Mutations in a minibinder designed against an RNA polymerase sigma factor

The target was an RNA polymerase sigma factor from Myxococcia, possibly a single domain of it.

Target sequence: MVEASDWELVRRCKENDRDAFRELVERYQRKAVAIALGMLHDREDALEVAQEAFAKVFTSIKHFKEEASFYTWLYRIVTNLAIDRQRQKNRQPLLEREDPEEGETDRINSLPSDPSDDPYEQIKDKELRNRIRAAVSELTPAHKAVILLREVEGLSYEEISDILQCSRGTVMSRLHYARKRLQSRLKGEI

Starting minibinder: MEEIRRRIREKIEGMRRYFGESNPEEYFRLREEIESMDEEELKAALRRVSLAKLLLFYAAWLAR

Predicted structure:
């Protein structure tokens, strides 16, 4: 089964093909939401960031220069929006953000355990999820962004440097700090 | 020490299966490098890979 490349879909979007745009959204929406969720720890805020990112893609894609990959451009938009949103949240006290939809997934808890390859089996324990959230939340937005782009989206140091507009050396030092901090906080889990 | 290598390989493969070709190349290269590591190096590598997998799967859970 052969799917259209990102380059083909982008080209079609520049010609006002709404089906090509919809396919790009389907391809990348989960990834965009995952980055925003890792930054914000709030499902509603993350969905809004992802929607805003794709709205910006829609209005700007005719001017997108294909010198960088589509996903690098998208992730730059997502991370910038998430950082801005997180700065706003830093003024807000800790209120009612602790339960991101665990109750609706009770059926997952009934599955046989095979934790090595199944995200739901690895992360079904609410106390584990809360500890991960707390550990990641202690990172600054800059450290969150580098660790998520590297470990969740698999981007190269050069791609991350371009997205965050910092040197490759800065990316490497932020990753080192973030890794050490998270390893310390999650020692019993890894 | 062969048990530690097996655990590292399993974690790298689990991440690769979930995200395919987007995994950082450093973990792909790590599969080869662990064959020559001593025990302290293997323990450090296991901690790094275990953190990476935990974060990846946590992010996947949040997105669902």

All structures and binding effects described here were predicted by computation, not measured.

The first variant was Pro24Thr + Ala59Tyr. In the starting binder, Pro24 rested on target Gly154, and Ala59, in the third helix, on target Val152. Predicted affinity increased, and this variant became the template. Thr24 made no lasting contact, but Tyr59 packed against target Gly38, Leu148 and Val152 and hydrogen-bonded to the Gly38 backbone. Binder Tyr58 also gained contact with target His41. The ring probably filled space that alanine had left empty, although the two mutations were not tested separately.

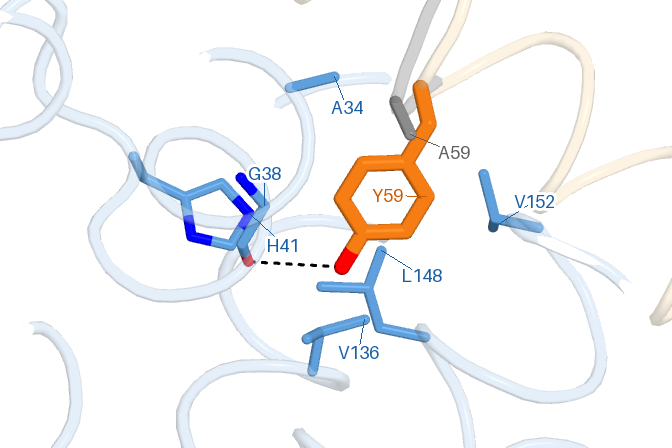
Ala59Tyr near target Gly38, Leu148 and Val152, with the old side chain gray, the new one orange and target residues blue. Dashes in these pictures mark polar contacts in a single prediction; only those that persist from model to model count as bonds in the text.

The next variant was Arg48Gln + Phe57Trp, both in the third helix. Arg48 lay against target Arg179 and near the similarly charged Arg150, while Phe57 touched target Pro119 and Ile123. Modelled binding was essentially unchanged, and the template was retained. Gln48 still met Arg179, Trp57 had no stable partner, and binder Asn23 gained a hydrogen bond to the backbone of target Val152. Relief of repulsion may have offset lost packing, or neither may have mattered much.

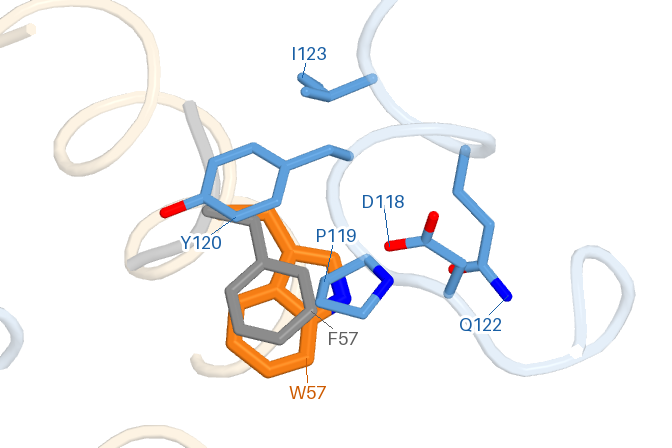
Phe57Trp beside target Pro119, Gln122 and Ile123.

Phe57Tyr + Ala63Pro changed the same phenylalanine along with an alanine that only grazed target Leu37 and Arg43. The pair weakened predicted affinity and was dropped. Tyr57 kept Pro119 but lost Ile123, Pro63 remained peripheral, and binder Arg64 gained contact with target Ala34. Since Trp57 had lost more packing without a net penalty, the proline was the likelier cause: it lacks the amide hydrogen that helices use and may have distorted the end of this one.

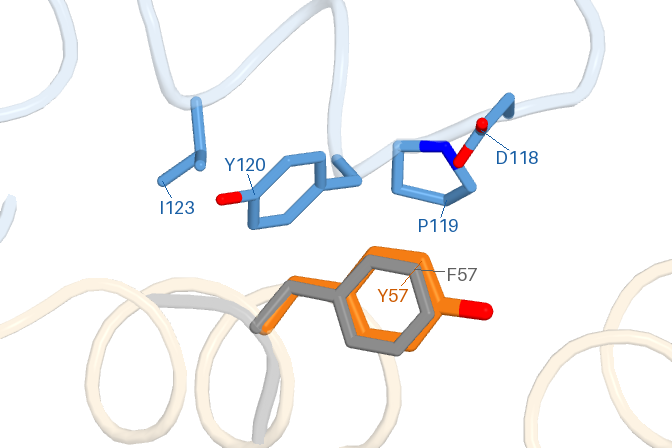
Phe57Tyr beside target Pro119 and Ile123.

The binder was next altered by Leu56Val + Tyr59Phe. Leu56 had packed against target Val152, and Tyr59 had supplied both its ring and the hydrogen bond to target Gly38. The computed grip stayed about as it was, and so did the template. Val56 merely brushed target Glu151, while Phe59 packed against target Gly38, His41, Val136, Leu148 and Val152. This suggested that the ring mattered more than the hydroxyl at position 59, and that Leu56 contributed little.

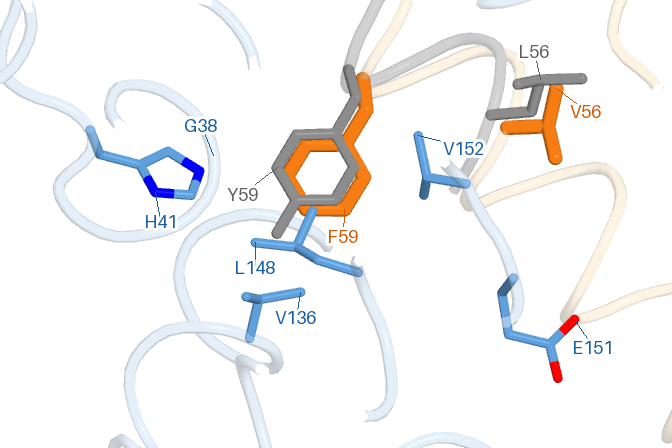
Leu56Val + Tyr59Phe among target Gly38, His41, Leu148, Glu151 and Val152.

In Glu26Asn + Leu62Asn, the residues replaced were a second-helix glutamate, salt-bridged to target Arg150, and a leucine lying against target Leu37 and His41. After these mutations the expected affinity was lower, and neither was kept. Asn26 touched Arg150 and hydrogen-bonded to its backbone. Asn62 retained only a backbone hydrogen bond to target Arg43, and binder Tyr58 lost its contact with His41. Neutral amides apparently could not replace the charge pair, the nonpolar packing, or both.

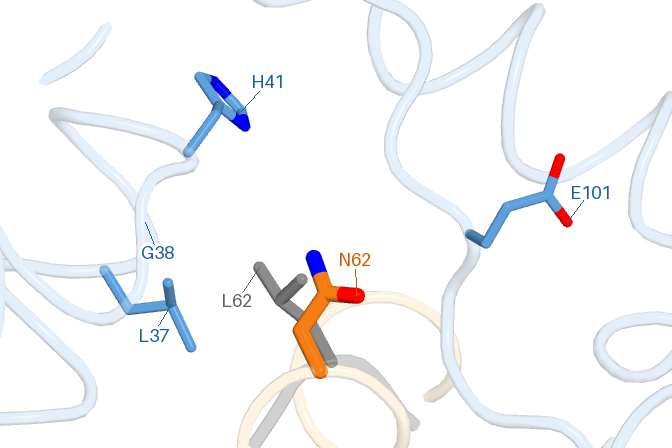
Leu62Asn near target Leu37 and His41.

Tyr27Arg + Leu51Asp replaced a second-helix tyrosine that hydrogen-bonded to target Glu151 and a third-helix leucine that packed against target Arg179, Leu182 and Gln183. Introducing them sharply lowered predicted binding, and the template stood. No reliable bound arrangement emerged, so new contacts could not be assigned. Burying a carboxylate against Leu182 would cost much of its hydration, which offers one explanation, though Arg27 may also have contributed.

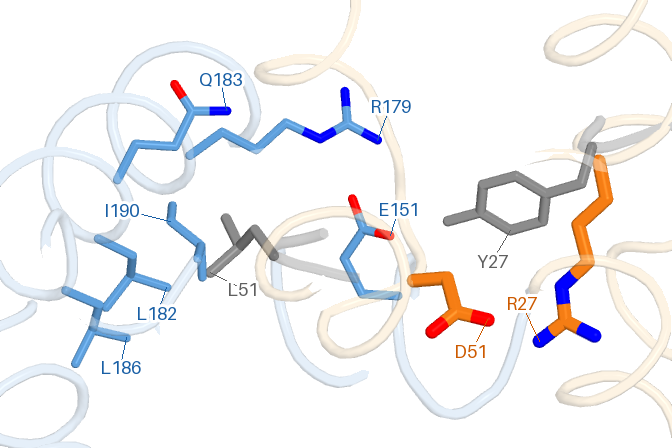
Tyr27Arg + Leu51Asp, laid onto the template's pose, with target Glu151, Arg179, Leu182 and Gln183.

Arg48Tyr + Lys53Arg combined a change at the arginine facing target Arg179 with one at a lysine that had no consistent target partner. Relative to the template, computed affinity decreased, and the variant was set aside. Tyr48 packed against Arg179 and hydrogen-bonded to it, while Arg53 remained unengaged. These contacts did not explain the decline, but removing the positive charge at position 48 evidently did not guarantee a gain.

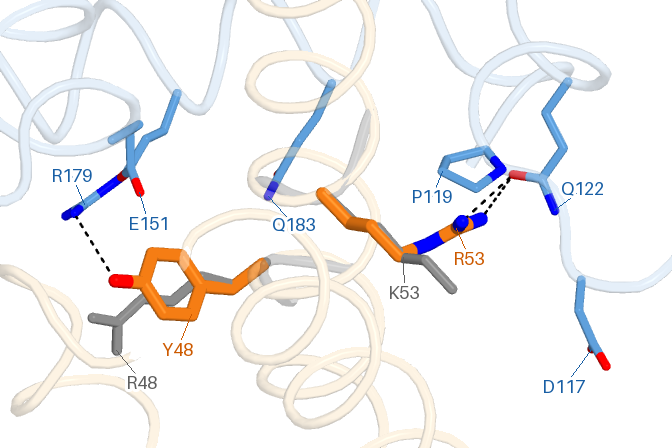
Arg48Tyr + Lys53Arg with target Asp117, Gln122, Arg179 and Gln183.

Arg47Lys + Phe57Trp changed an arginine that just reached target Gln183 and Ile190, and again the phenylalanine on target Pro119 and Ile123. In predicted binding this variant was about level with the template, which stayed in place. Lys47 was as marginal as the arginine, and Trp57 again found no firm contact. A second neutral result with tryptophan suggested that the packing of Phe57 was dispensable.

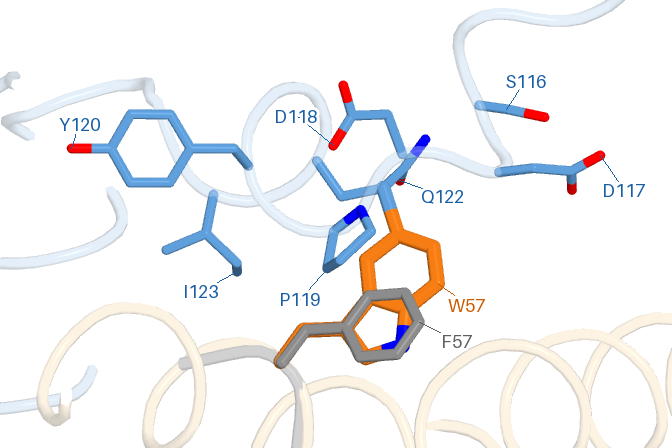
Phe57Trp near target Asp117, Pro119 and Ile123.

Glu10Gln + Asn23Arg involved a first-helix glutamate with no regular target contact and a second-helix asparagine resting on target Gly154. The pair left modelled affinity roughly as it was and was not adopted. Gln10 stayed out of the interface. Arg23 hydrogen-bonded to the backbone of target Val152 but approached the positive charge of target Lys31, and these effects may have cancelled.

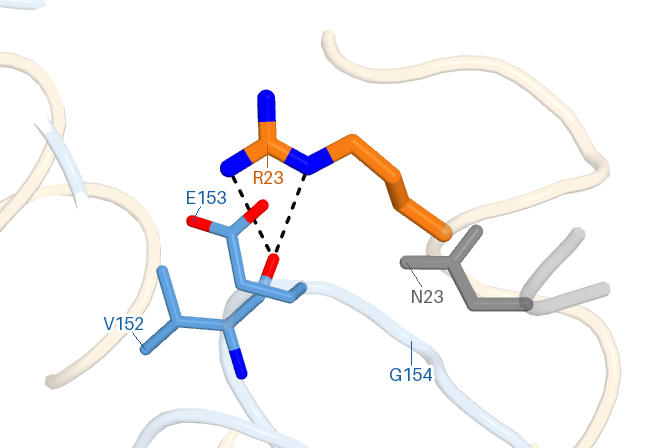
Asn23Arg beside target Val152, Glu153 and Gly154.

The template was then altered by Arg48Phe + Leu55Val, at the arginine near target Arg150 and Arg179 and a leucine seated against target Ile147, Glu151 and Leu182. Its predicted hold on the target was greatly loosened, and the variant was discarded. The complex could not be modelled with confidence. Valine is shorter than leucine and less suited to helices, so it may have underfilled this site. An aromatic residue at position 48 had also accompanied an earlier decline, however, so the cause remained uncertain.

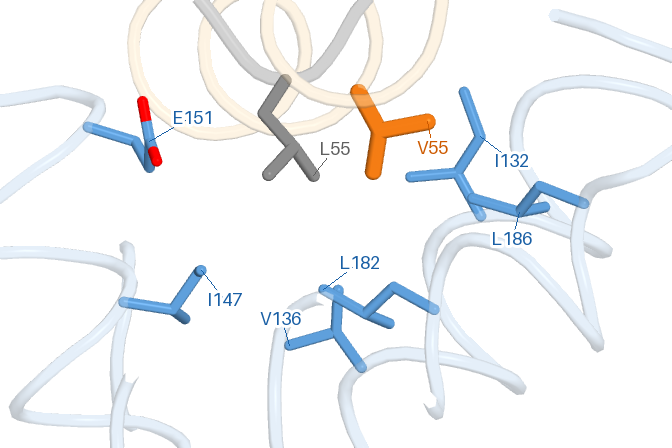
Leu55Val, laid onto the template's pose, among target Ile147, Glu151 and Leu182.

Leu51Glu + Arg64Asn changed the leucine on target Arg179, Leu182 and Gln183, and the terminal arginine, which touched target Ile108 and made a backbone hydrogen bond to target Arg43. Afterwards the computed affinity was far lower, and the template was kept. No dependable pose was found. Both acidic replacements of Leu51 had now accompanied severe losses, suggesting that the site favored nonpolar packing despite nearby Arg179, though neither was tested alone.

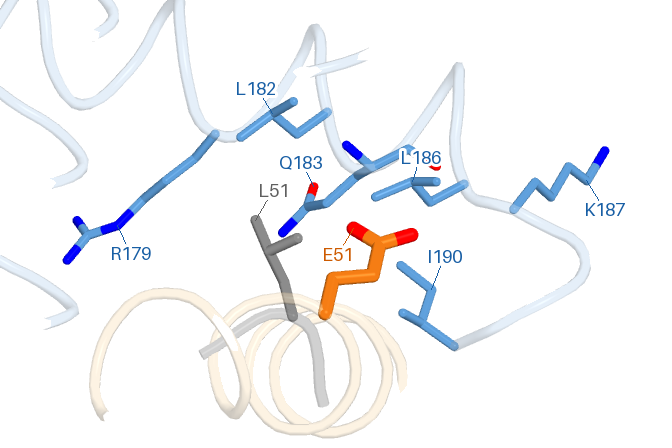
Leu51Glu, laid onto the template's pose, near target Arg179, Leu182 and Gln183.

Ser50Met + Leu54Trp enlarged two third-helix residues that touched target Ile190, with Leu54 also meeting target Ile132. Introducing them lowered expected binding, and they were not carried forward. Met50 stayed on Ile190, while Trp54 added packing against target Leu128 and a hydrogen bond to the backbone of target Glu189. Binder Leu51 exchanged its contact with target Gln183 for one with Ile190. The added bulk may have disturbed the seating of the helix, outweighing the new contacts.

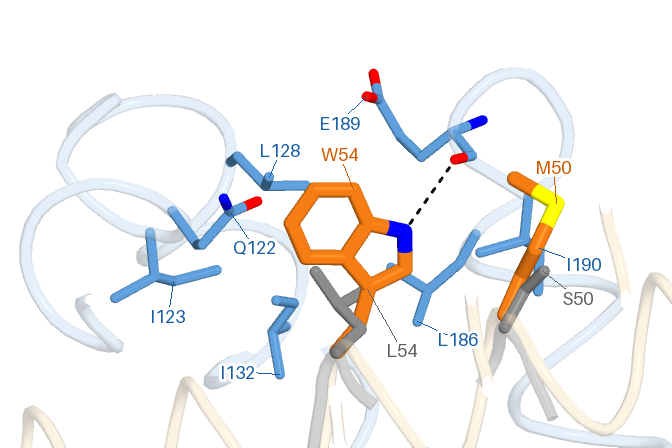
Ser50Met + Leu54Trp among target Leu128, Ile132, Glu189 and Ile190.

Leu55Gly + Tyr59Glu replaced residues one helical turn apart, the leucine against target Ile147, Glu151 and Leu182 and the tyrosine against target Gly38, Leu148 and Val152. Predicted affinity fell far below that of the template, and the variant was abandoned. It yielded no trustworthy complex. Glycine would leave a cavity and destabilize the helix, while glutamate would bring charge into a largely nonpolar site; either could have sufficed.

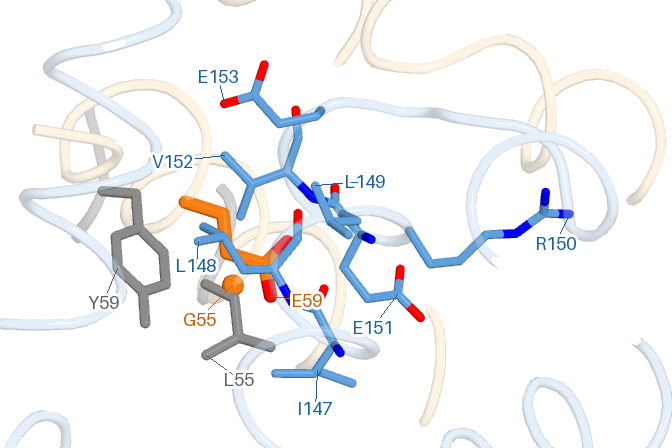
Leu55Gly + Tyr59Glu, laid onto the template's pose, with target Ile147, Leu148, Glu151 and Val152.

Leu55Phe + Leu56Met changed the same Leu55 and its neighbor on target Val152. Modelled binding was impaired, so both leucines stayed. Phe55 kept target Ile147 and Leu182 and reached Val136 but lost Glu151, which Met56 only skimmed. Because Val56 had given up Val152 without a net cost, a poorly fitting ring at position 55 seemed the likelier explanation.

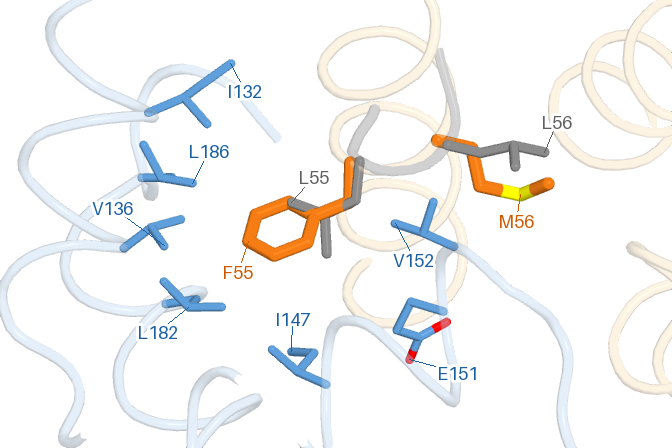
Leu55Phe + Leu56Met among target Val136, Ile147, Glu151, Val152 and Leu182.

Ser22Arg + Arg48Leu replaced a second-helix serine in slight contact with target Gly154 and the arginine near target Arg150 and Arg179. The pair improved predicted affinity and became the new template. Arg22 formed a salt bridge with target Glu159 and both packed against and hydrogen-bonded to target Tyr71. Leu48 kept the contact with Arg179 without the repulsion. Since other uncharged residues at position 48 had accompanied no gain, Arg22 plausibly supplied much of the benefit, but its effect was not isolated.

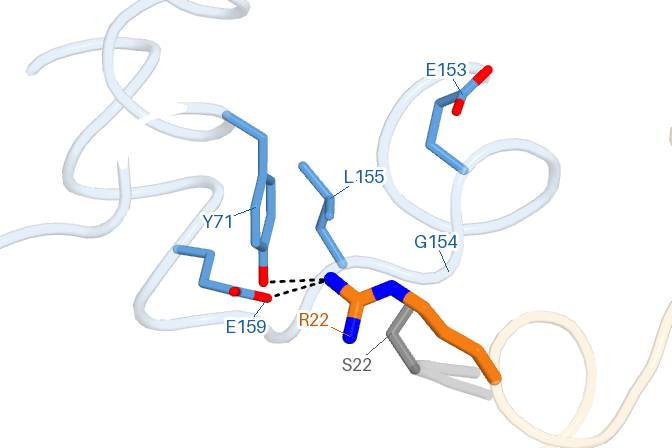
Ser22Arg near target Tyr71, Gly154 and Glu159.

This variant was the best overall. It carried Ser22Arg + Pro24Thr + Arg48Leu + Ala59Tyr, had a confidently modelled interface, and was predicted to bind far better than the starting design.

Final minibinder: MEEIRRRIREKIEGMRRYFGERNTEEYFRLREEIESMDEEELKAALRLVSLAKLLLFYYAWLAR

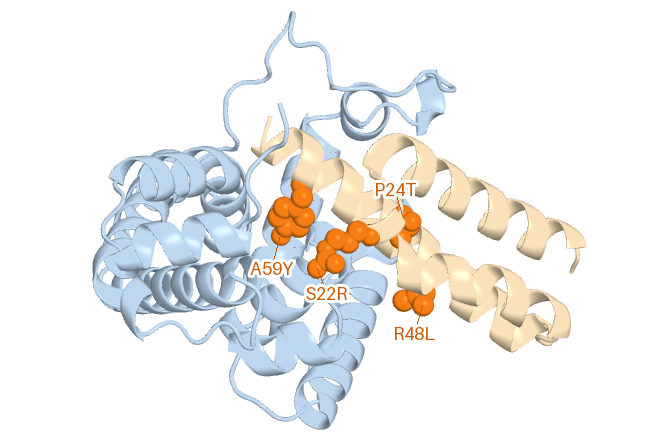
The final complex, with the target pale blue, the binder pale orange and side chains that differ from the start as orange spheres.

The predictions favored an interface carried by the nonpolar side chains of the binder's third helix. They supported leucine at positions 51 and 55 against target Leu182 and its neighbors, leucine at 54 against target Ile132, and an aromatic ring at 59 against target Gly38, Leu148 and Val152. Binder Leu62 packed on target Leu37, while Tyr58 and Trp61 lay against target Ile123 and Arg129, although these two aromatics were never varied. Around this core, the favored binder had Arg22 opposite target Glu159, Glu26 opposite target Arg150, Tyr27 bonded to target Glu151, and leucine at 48 against target Arg179. Positions 56 and 57 tolerated some change.

With the caution that every mutation was tested in a pair, the predictions argued against acidic residues at 51 or 59, smaller or aromatic residues at 55, rings at 48, added bulk at 50 and 54, asparagine at 26 and 62, and proline near the end of the third helix.